Substitutions in a nanobody against a Eubacteriales glutaredoxin

The target is a glutaredoxin from Eubacteriales: MSKKVIVYGNQGCPDCVKLKELFDREGIRYGEVDVLAGLGHFKKFLLLRDTHKEAFGPIIAQGKIGIPAVVVDDTDVYAELKADEADLSLFR

The starting binder is a nanobody of 114 residues: QVQLQESGGGLVQAGGSLRLSCAASGSKRILKRMGWYRQAPGKQREFVAISLLSKDVYAGSVKGRFTISRDNAKNTVYLQMNSLEPEDTAVYYCNVYKRVRNYWGQGTQVTVSA

In silico complex, binder last:
């Protein structure tokens, strides 16, 4: 059984592009939310940040957005996931 | 597997100081992200401070009062807490973030009396 993986990001974010390229190359299936596609998507991302302060606290303190953000199985949240730090077993 | 051992908590009057320590074992490499979180009763665990190799980052509520530092040779992180207020009362947790995983210490109680 593969995990449900949702990536919150935007094509203008180089880290988001790098993570998606890694996931594509490694055969990891994922859905996408473009956080800038419209107010609905933006509100969805803001809710994610507001309800996961443990993951986003350091990011917010640095004045950052926190993308790419990855949600696994609607429960595990990985804020500002870097492609070179990703443990792929978390997403398979 | 990173294991974390915390010390330095206790009871202190408002305006006082405490110094927390956390030693990390189980990694031969210098850990890039070590820090402190805290959890007051009935609240989510919240960010306090992290030490990155290039800079330190603080929550707004502790900036100017708390100082994080580290000893890379020992993989140890410290939190100097000055000008403590009753609102700082919480269990303080050492944290290491490595390869997208969080490792936590057991927590140490800090209680600030009025």
């Amino acid at each position: 059984m593969s995990k449900k993986v949702i990536v919150y990001g935007n094509q203008g974010c180089p880290d988001c592009v790098k993570l998606k390229e890694l996931f594509d190359r490694e055969g990891i299936r994922y859905g996408e939310v473009d956080v800038l596609a419209g107010l609905g998507h933006f509100k969805k991302f803001l809710l994610l940040r507001d309800t996961h302060k443990e993951a986003f606290g350091p990011i917010i303190a640095q004045g950052k957005i926190g993308i790419p953000a990855v949600v696994v199985d609607d429960t595990d949240v990985y804020a500002e996931l870097k492609a070179d730090e990703a443990d792929l077993s978390l997403f398979r | 597997q990173v294991q974390l051992q915390e010390s330095g908590g206790g009871l202190v009057q408002a305006g006082g100081s405490l110094r927390l320590s956390c030693a990390a074992s189980g990694s031969k490499r210098i850990l890039k992200r070590m820090g402190w979180y805290r959890q007051a009763p009935g609240k989510q665990r919240e960010f306090v401070a992290i030490s990155l190799l290039s800079k330190d980052v603080y929550a707004g509520s502790v900036k100017g009062r708390f100082t994080i530092s580290r000893d890379n040779a020992k993989n140890t992180v410290y939190l100097q807490m000055n000008s403590l207020e009753p609102e700082d009362t919480a269990v303080y947790y050492c944290n290491v973030y490595k390869r997208v995983r969080n490792y936590w210490g057991q927590g140490t109680q800090v209680t600030v009396s009025a």

The site includes helical target residues E54, G57, P58, A61 and Q62. Binder Y37, R45 and W104 gather around target E54, binder F47 rests on target G57, P58 and A61, and binder K55 and V57 reach target Q62. The binder's CDR3 loop meets a second patch, formed by target Y78, L81, A86, D87 and L90. Numbering runs sequentially along each chain and follows no antibody scheme. All structures and all effects on binding are computed, not measured.

The first candidate carries L52M in CDR2, where the binder's leucine only grazes target Q62. Consider the claim that it is a better binder than the starting design. Agree or disagree?

Disagree; predicted binding is about equal. Methionine also just grazes target Q62, and elsewhere binder V100 loses contact with target A86. Exchanging similarly sized hydrophobic side chains probably matters little at so marginal a contact. The starting design stays.

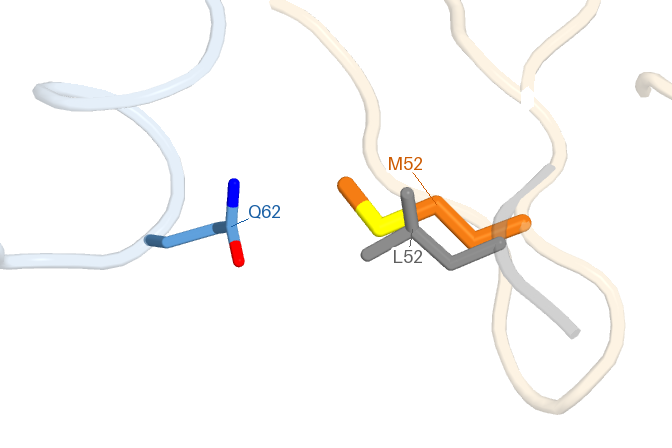
L52M beside target Q62, with the old side chain in gray, the new one in orange and the target in blue. Each close-up shows one of several predicted models, with close polar atoms joined by dashes; the discussion ignores those that don't recur across predictions.

The next candidate combines Y97S and R101H in CDR3. Binder Y97 has no steady target contact, while R101 forms a salt bridge with target D87 and leans on target L90. Which word fits its binding, stronger or weaker?

Stronger, by prediction, and both substitutions are carried forward. Binder S97 has no steady partner either, and H101 hydrogen-bonds to target D87. Binder Q44 gains a hydrogen bond to the backbone of target T51 and binder R45 settles against target E54, while binder V100 loses target L81 and A86. These scattered changes suggest a small shift in seating, but neither substitution can be credited alone.

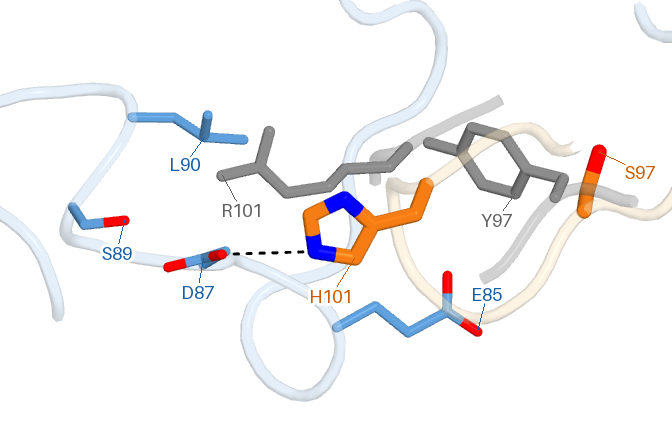
R101H and Y97S, with target E85, D87, S89 and L90.

Now take R33L with V100P. In the best design so far, binder R33 in CDR1 forms a salt bridge with target E85, and binder V100 lies against target Y78 and L90. Would you estimate that the pair strengthens, weakens or preserves binding?

It weakens binding greatly, by the computed estimate, and is dropped. The binder can no longer be placed reliably, so its new contacts are unknown. Leucine cannot make the salt bridge and proline restricts the loop's backbone; either or both could be responsible.

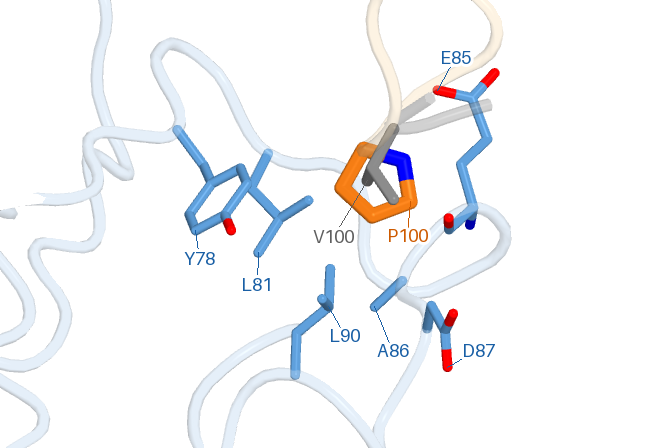
V100P among target Y78, L81, A86 and L90.

Binder R99 in CDR3 hydrogen-bonds to the backbone of target D84 and rests against target E85. How would R99I change engagement with the target?

It sharply weakens predicted engagement, so arginine stays. Isoleucine still touches target E85, but the bond to target D84 is gone, as is the one between binder Q44 and target T51. A branched, uncharged side chain is probably a poor partner for this acidic loop.

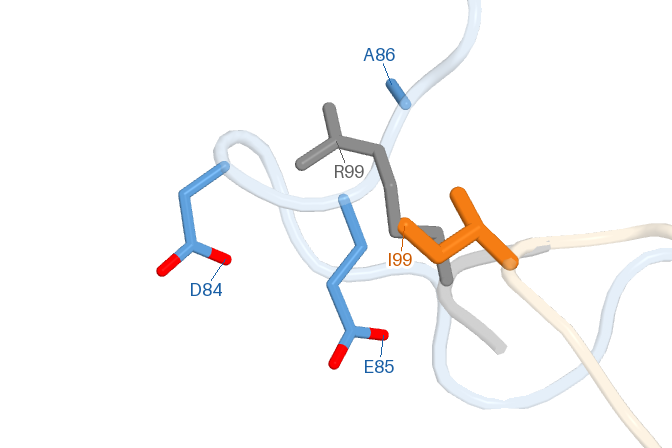
R99I beside target D84, E85 and A86.

Another candidate makes three CDR2 substitutions, L52G, K55R and Y58M. In the best design so far, binder L52 and K55 only brush target Q62, and binder Y58 brushes target A61. Plainly, does the set help or harm binding?

It harms predicted binding and is set aside. Binder G52 has no steady contact, and M58 remains at the fringe of target A61. Binder R55 hydrogen-bonds to target Q62 but sits near the like charge of target K64. Repulsion there, or a loop loosened by glycine, could outweigh the new bond.

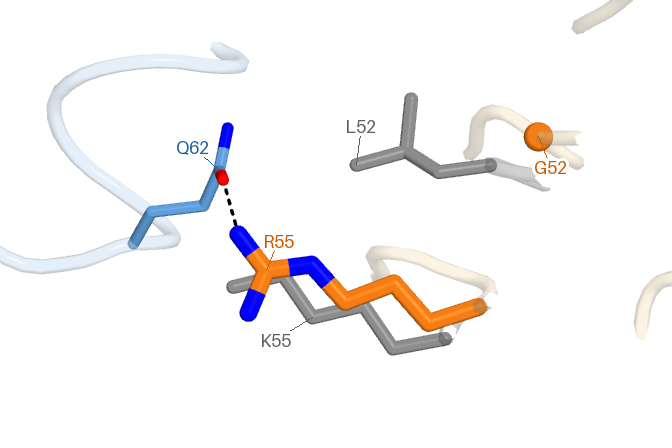
K55R and L52G near target Q62.

Consider R33F with V57I. Binder R33 pairs with target E85, and binder V57 in CDR2 sits against target A61 and Q62. The claim is that this candidate outbinds the best design so far. Agree or disagree?

Disagree; it is predicted to bind far worse and is not kept. No dependable bound arrangement emerges. Losing the salt bridge is one plausible cause and extra bulk at position 57 another, and this pair cannot distinguish them.

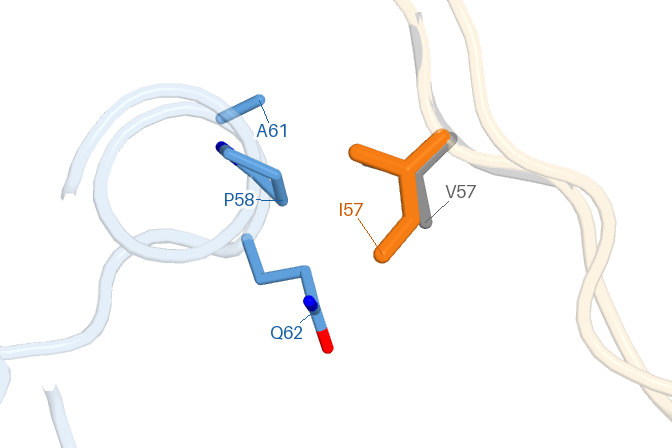
V57I laid onto the earlier design's pose, with target P58, A61 and Q62.

L52W puts a large aromatic side chain where the binder's leucine skims target Q62. Is binding stronger or weaker?

Weaker, as modelled, so leucine remains. Tryptophan makes fuller contact with target Q62, but binder Q44 loses its bond to target T51. Since methionine is tolerated here, the rigid bulk of the ring may be what disturbs the fit. More contact at one residue need not improve the whole interface.

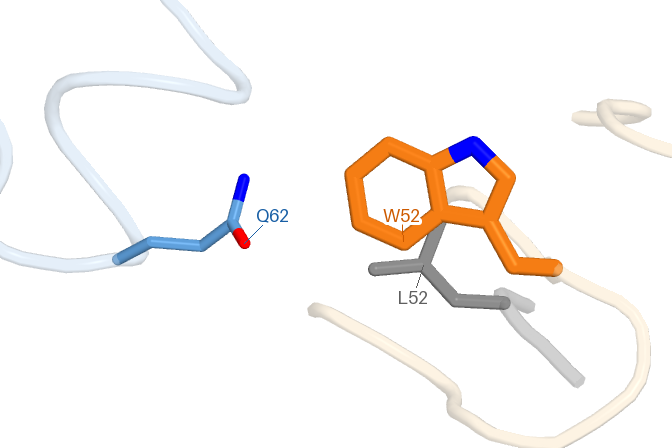
L52W beside target Q62.

Y58H replaces the binder tyrosine that lightly touches target A61. What is your best estimate: does it strengthen, weaken or preserve binding?

It preserves binding, by the computed estimate, and the best design so far is unchanged. Histidine touches target A61 just as lightly, which suggests that the interface depends little on which ring sits here.

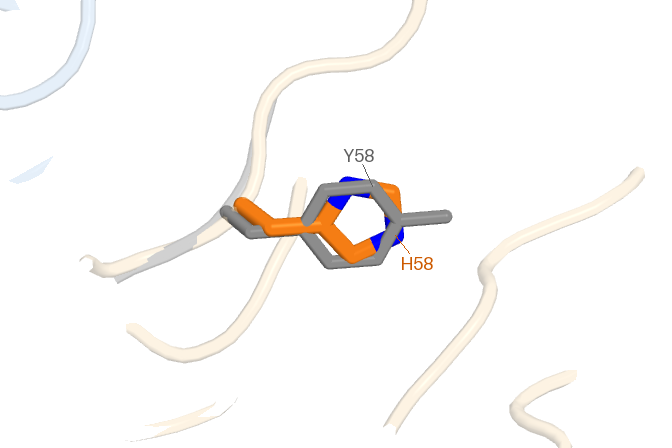
Y58H, with no target residue close enough to be drawn.

Y58F instead removes only the hydroxyl from that same binder tyrosine at the edge of target A61. How would it change engagement?

It leaves predicted engagement about the same and is not adopted. Phenylalanine keeps the faint contact. Binder Q44 loses its bond to target T51 and binder R45 its packing against target E54, so those two contacts appear dispensable.

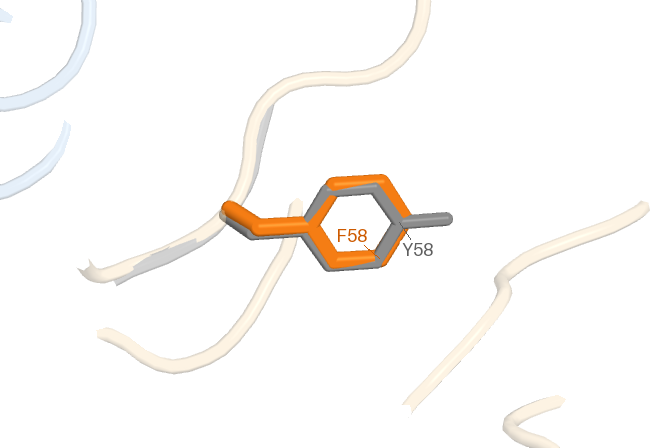
Y58F, with no target residue near enough to appear.

R33F now comes alone, replacing the binder arginine that forms a salt bridge with target E85. Does it help or harm binding?

It harms predicted binding severely, leaving no trustworthy placement on the target, and arginine is retained. Here the effect is isolated: R33F produces a large loss without V57I. The likely reason is that target E85 needs a positive partner, which neither phenylalanine nor the earlier leucine supplies.

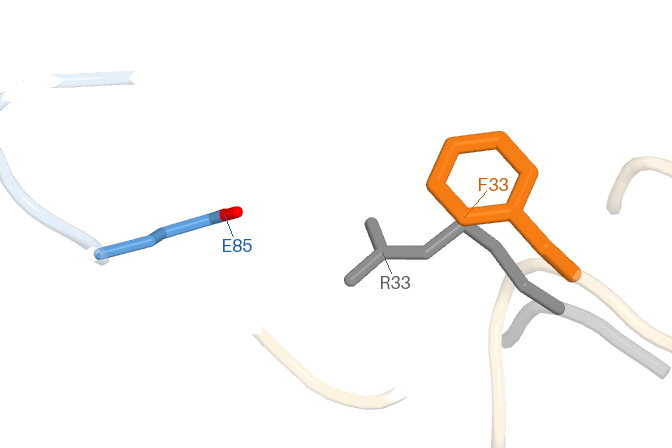
R33F beside target E85.

R99K changes the binder arginine that bonds to the backbone of target D84 and lies along target E85. Suppose someone claims that it binds better than the best design so far. Agree or disagree?

Disagree; the prediction is about equal, and arginine stays. Lysine still lies along target E85 but lacks the bond to target D84, and binder R45 no longer packs against target E54. Isoleucine lacks that same hydrogen bond and fares far worse, so a long, positively charged side chain seems to matter more than the bond.

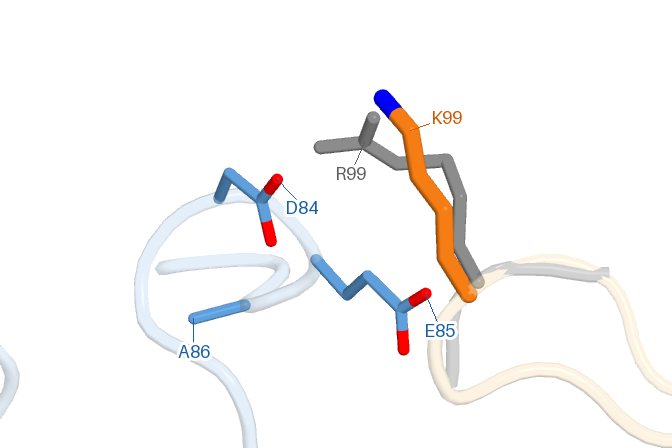
R99K with target D84, E85 and A86.

The next candidate joins K55N, V57I and R99H. Binder K55 grazes target Q62, binder V57 contacts target A61 and Q62, and binder R99 engages target D84 and E85. Pick the word for its binding: stronger or weaker?

Weaker, in the prediction, and none of the three is kept. Binder N55 has no steady contact, I57 keeps target Q62 but loses A61, and H99 retains only target E85. Histidine is mostly uncharged at neutral pH, which fits the inferred need for charge at position 99, though the thinner CDR2 contacts may contribute too.

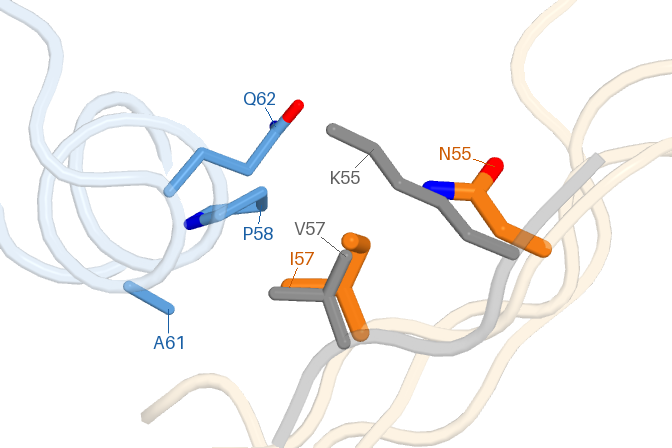
V57I and K55N, with target P58, A61 and Q62.

Take L52I, V57K and Y58F together. Binder V57 nestles against target A61 and Q62, while binder L52 and Y58 scarcely reach target Q62 and A61, respectively. Would you expect binding to be strengthened, weakened or preserved?

Greatly weakened, by the computed estimate, and the candidate is discarded with no reliable contacts to inspect. Y58F alone changes little. V57K is a reasonable suspect because it puts a long, charged side chain into a compact packing site, but L52I or the combination cannot be excluded.

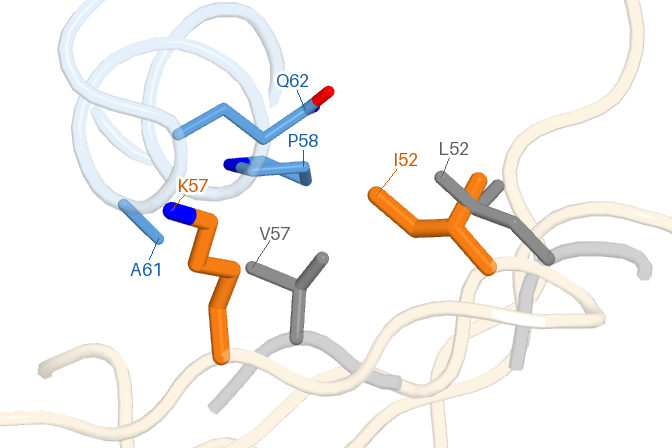
V57K and L52I near target P58, A61 and Q62.

V100M lengthens the binder side chain that rests on target Y78 and L90. How would it change engagement with the target?

It strengthens predicted engagement and is carried forward. Methionine keeps both contacts and also reaches target L81, A86, D87 and F91. Binder H101 gains contact with target L90, while binder Q44 loses its bond to target T51. A flexible, nonpolar side chain probably adapts to this largely hydrophobic patch better than branched valine does.

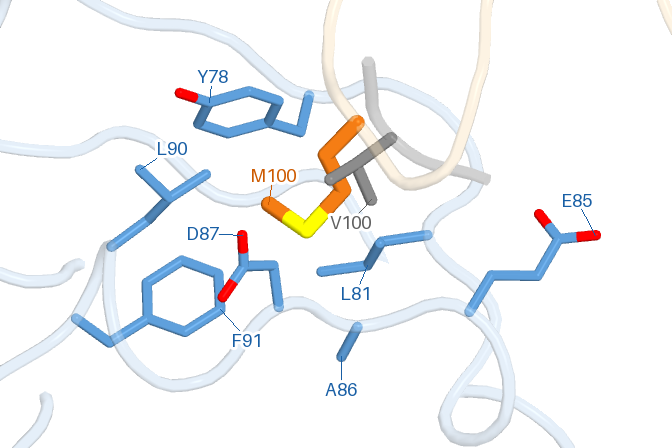
V100M among target Y78, L81, A86, D87, L90 and F91.

From that design comes a candidate with V57S, Y58L and M100R. Binder V57 contacts target A61 and Q62, binder Y58 skims target A61, and binder M100 spreads over the patch around target Y78, L81 and L90. Put plainly, do these help or harm?

They do great harm to predicted binding and are dropped. The complex is too uncertain for contacts to be read. Arginine would bring charge into a hydrophobic patch and serine would remove nonpolar surface from the helix contact, but the blame cannot be apportioned.

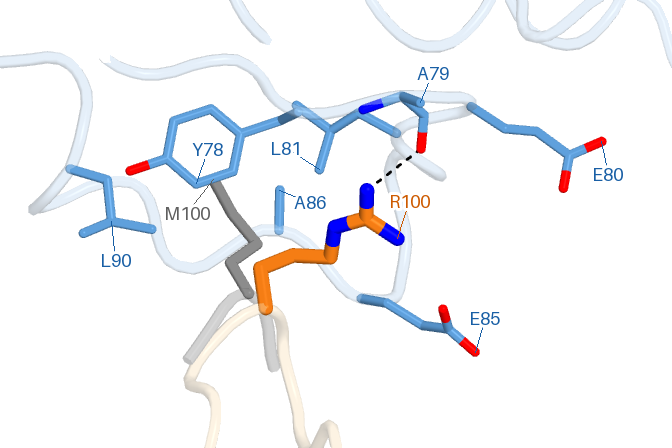
M100R with target Y78, E80, L81, A86 and L90.

Now consider I30V, Y58H and M100A. Binder I30 in CDR1 has no steady target contact, Y58 brushes target A61, and M100 touches target Y78, L81, A86, D87, L90 and F91. The claim is that this candidate binds better than the best design so far. Agree or disagree?

Agree; it is predicted to bind better, and all three are kept. Binder V30 and H58 engage no more than their predecessors, and A100 touches only target Y78. However, binder R99 gains a backbone-to-backbone hydrogen bond with target D87, and both R99 and H101 now pack against that residue. Alanine may let CDR3 lie closer, trading side-chain burial for backbone pairing. It is not tested alone, though, so the gain belongs to the set.

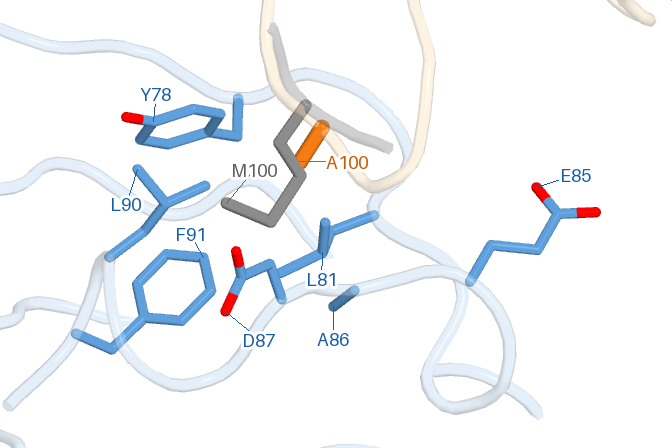
M100A among target Y78, L81, A86, D87, L90 and F91.

H101R restores the binder's original arginine, in place of a histidine that hydrogen-bonds to target D87 and lies against target D87 and L90. Is binding stronger or weaker?

Neither; it is predicted to be about equal, and histidine stays. Arginine forms a salt bridge with target D87, hydrogen-bonds to target S89 and touches target L90. Both side chains apparently suit this spot, which cautions against crediting the earlier paired gain to R101H alone.

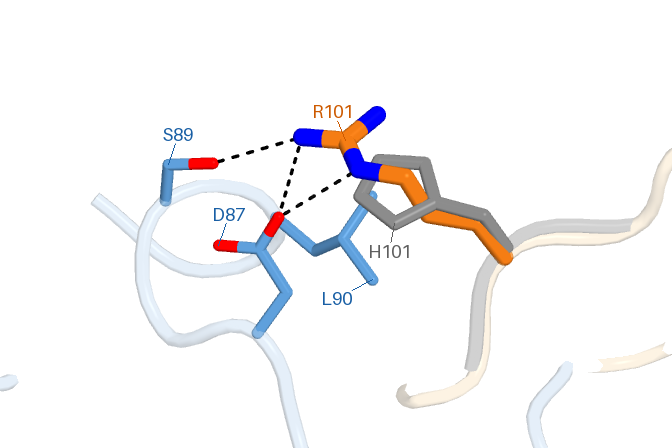
H101R beside target D87, S89 and L90.

The best design overall carries I30V, Y58H, Y97S, V100A and R101H relative to the start. It is predicted to bind far better, with a confidently modelled interface. Its sequence is: QVQLQESGGGLVQAGGSLRLSCAASGSKRVLKRMGWYRQAPGKQREFVAISLLSKDVHAGSVKGRFTISRDNAKNTVYLQMNSLEPEDTAVYYCNVSKRAHNYWGQGTQVTVSA

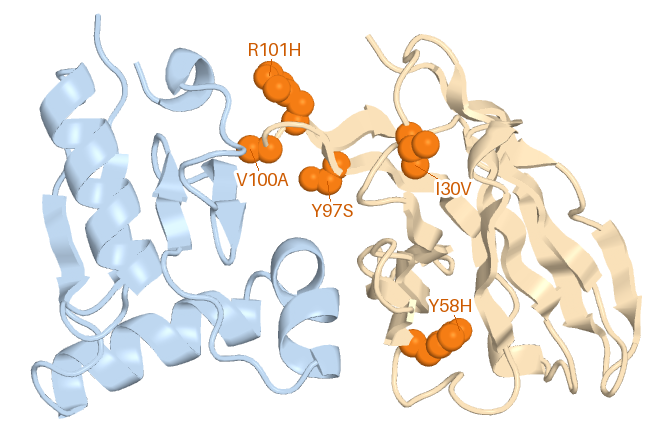
The whole final complex, with the target in pale blue, the binder in pale orange and the side chains that differ from the start as orange spheres.

Against this target, the predictions favor positive side chains facing the acidic loop. Binder R33 forms a salt bridge with target E85, joined in the final design by binder K32, and position 99 does well with arginine or lysine. Hydrophobic replacements at 33 or 99 bring large predicted losses. Position 101 accepts histidine or arginine, each able to bond to target D87 while touching target L90.

At binder position 100, the predictions favor a nonpolar residue: either methionine spread across the patch around target Y78, or alanine in a design whose CDR3 backbone pairs with target D87. Proline and arginine there appear only in combinations that fare far worse.

On the helical side, the favored design keeps binder Y37, R45 and W104 around target E54 and aromatic F47 against target G57, P58 and A61, although no candidate substitutes them. It also keeps binder K55 bonded to target Q62 and compact V57 against target A61 and Q62; every combination replacing either is predicted to bind worse. Positions 52 and 58 are peripheral and tolerate conservative substitutions, but the predictions advise against the bulk of tryptophan at 52.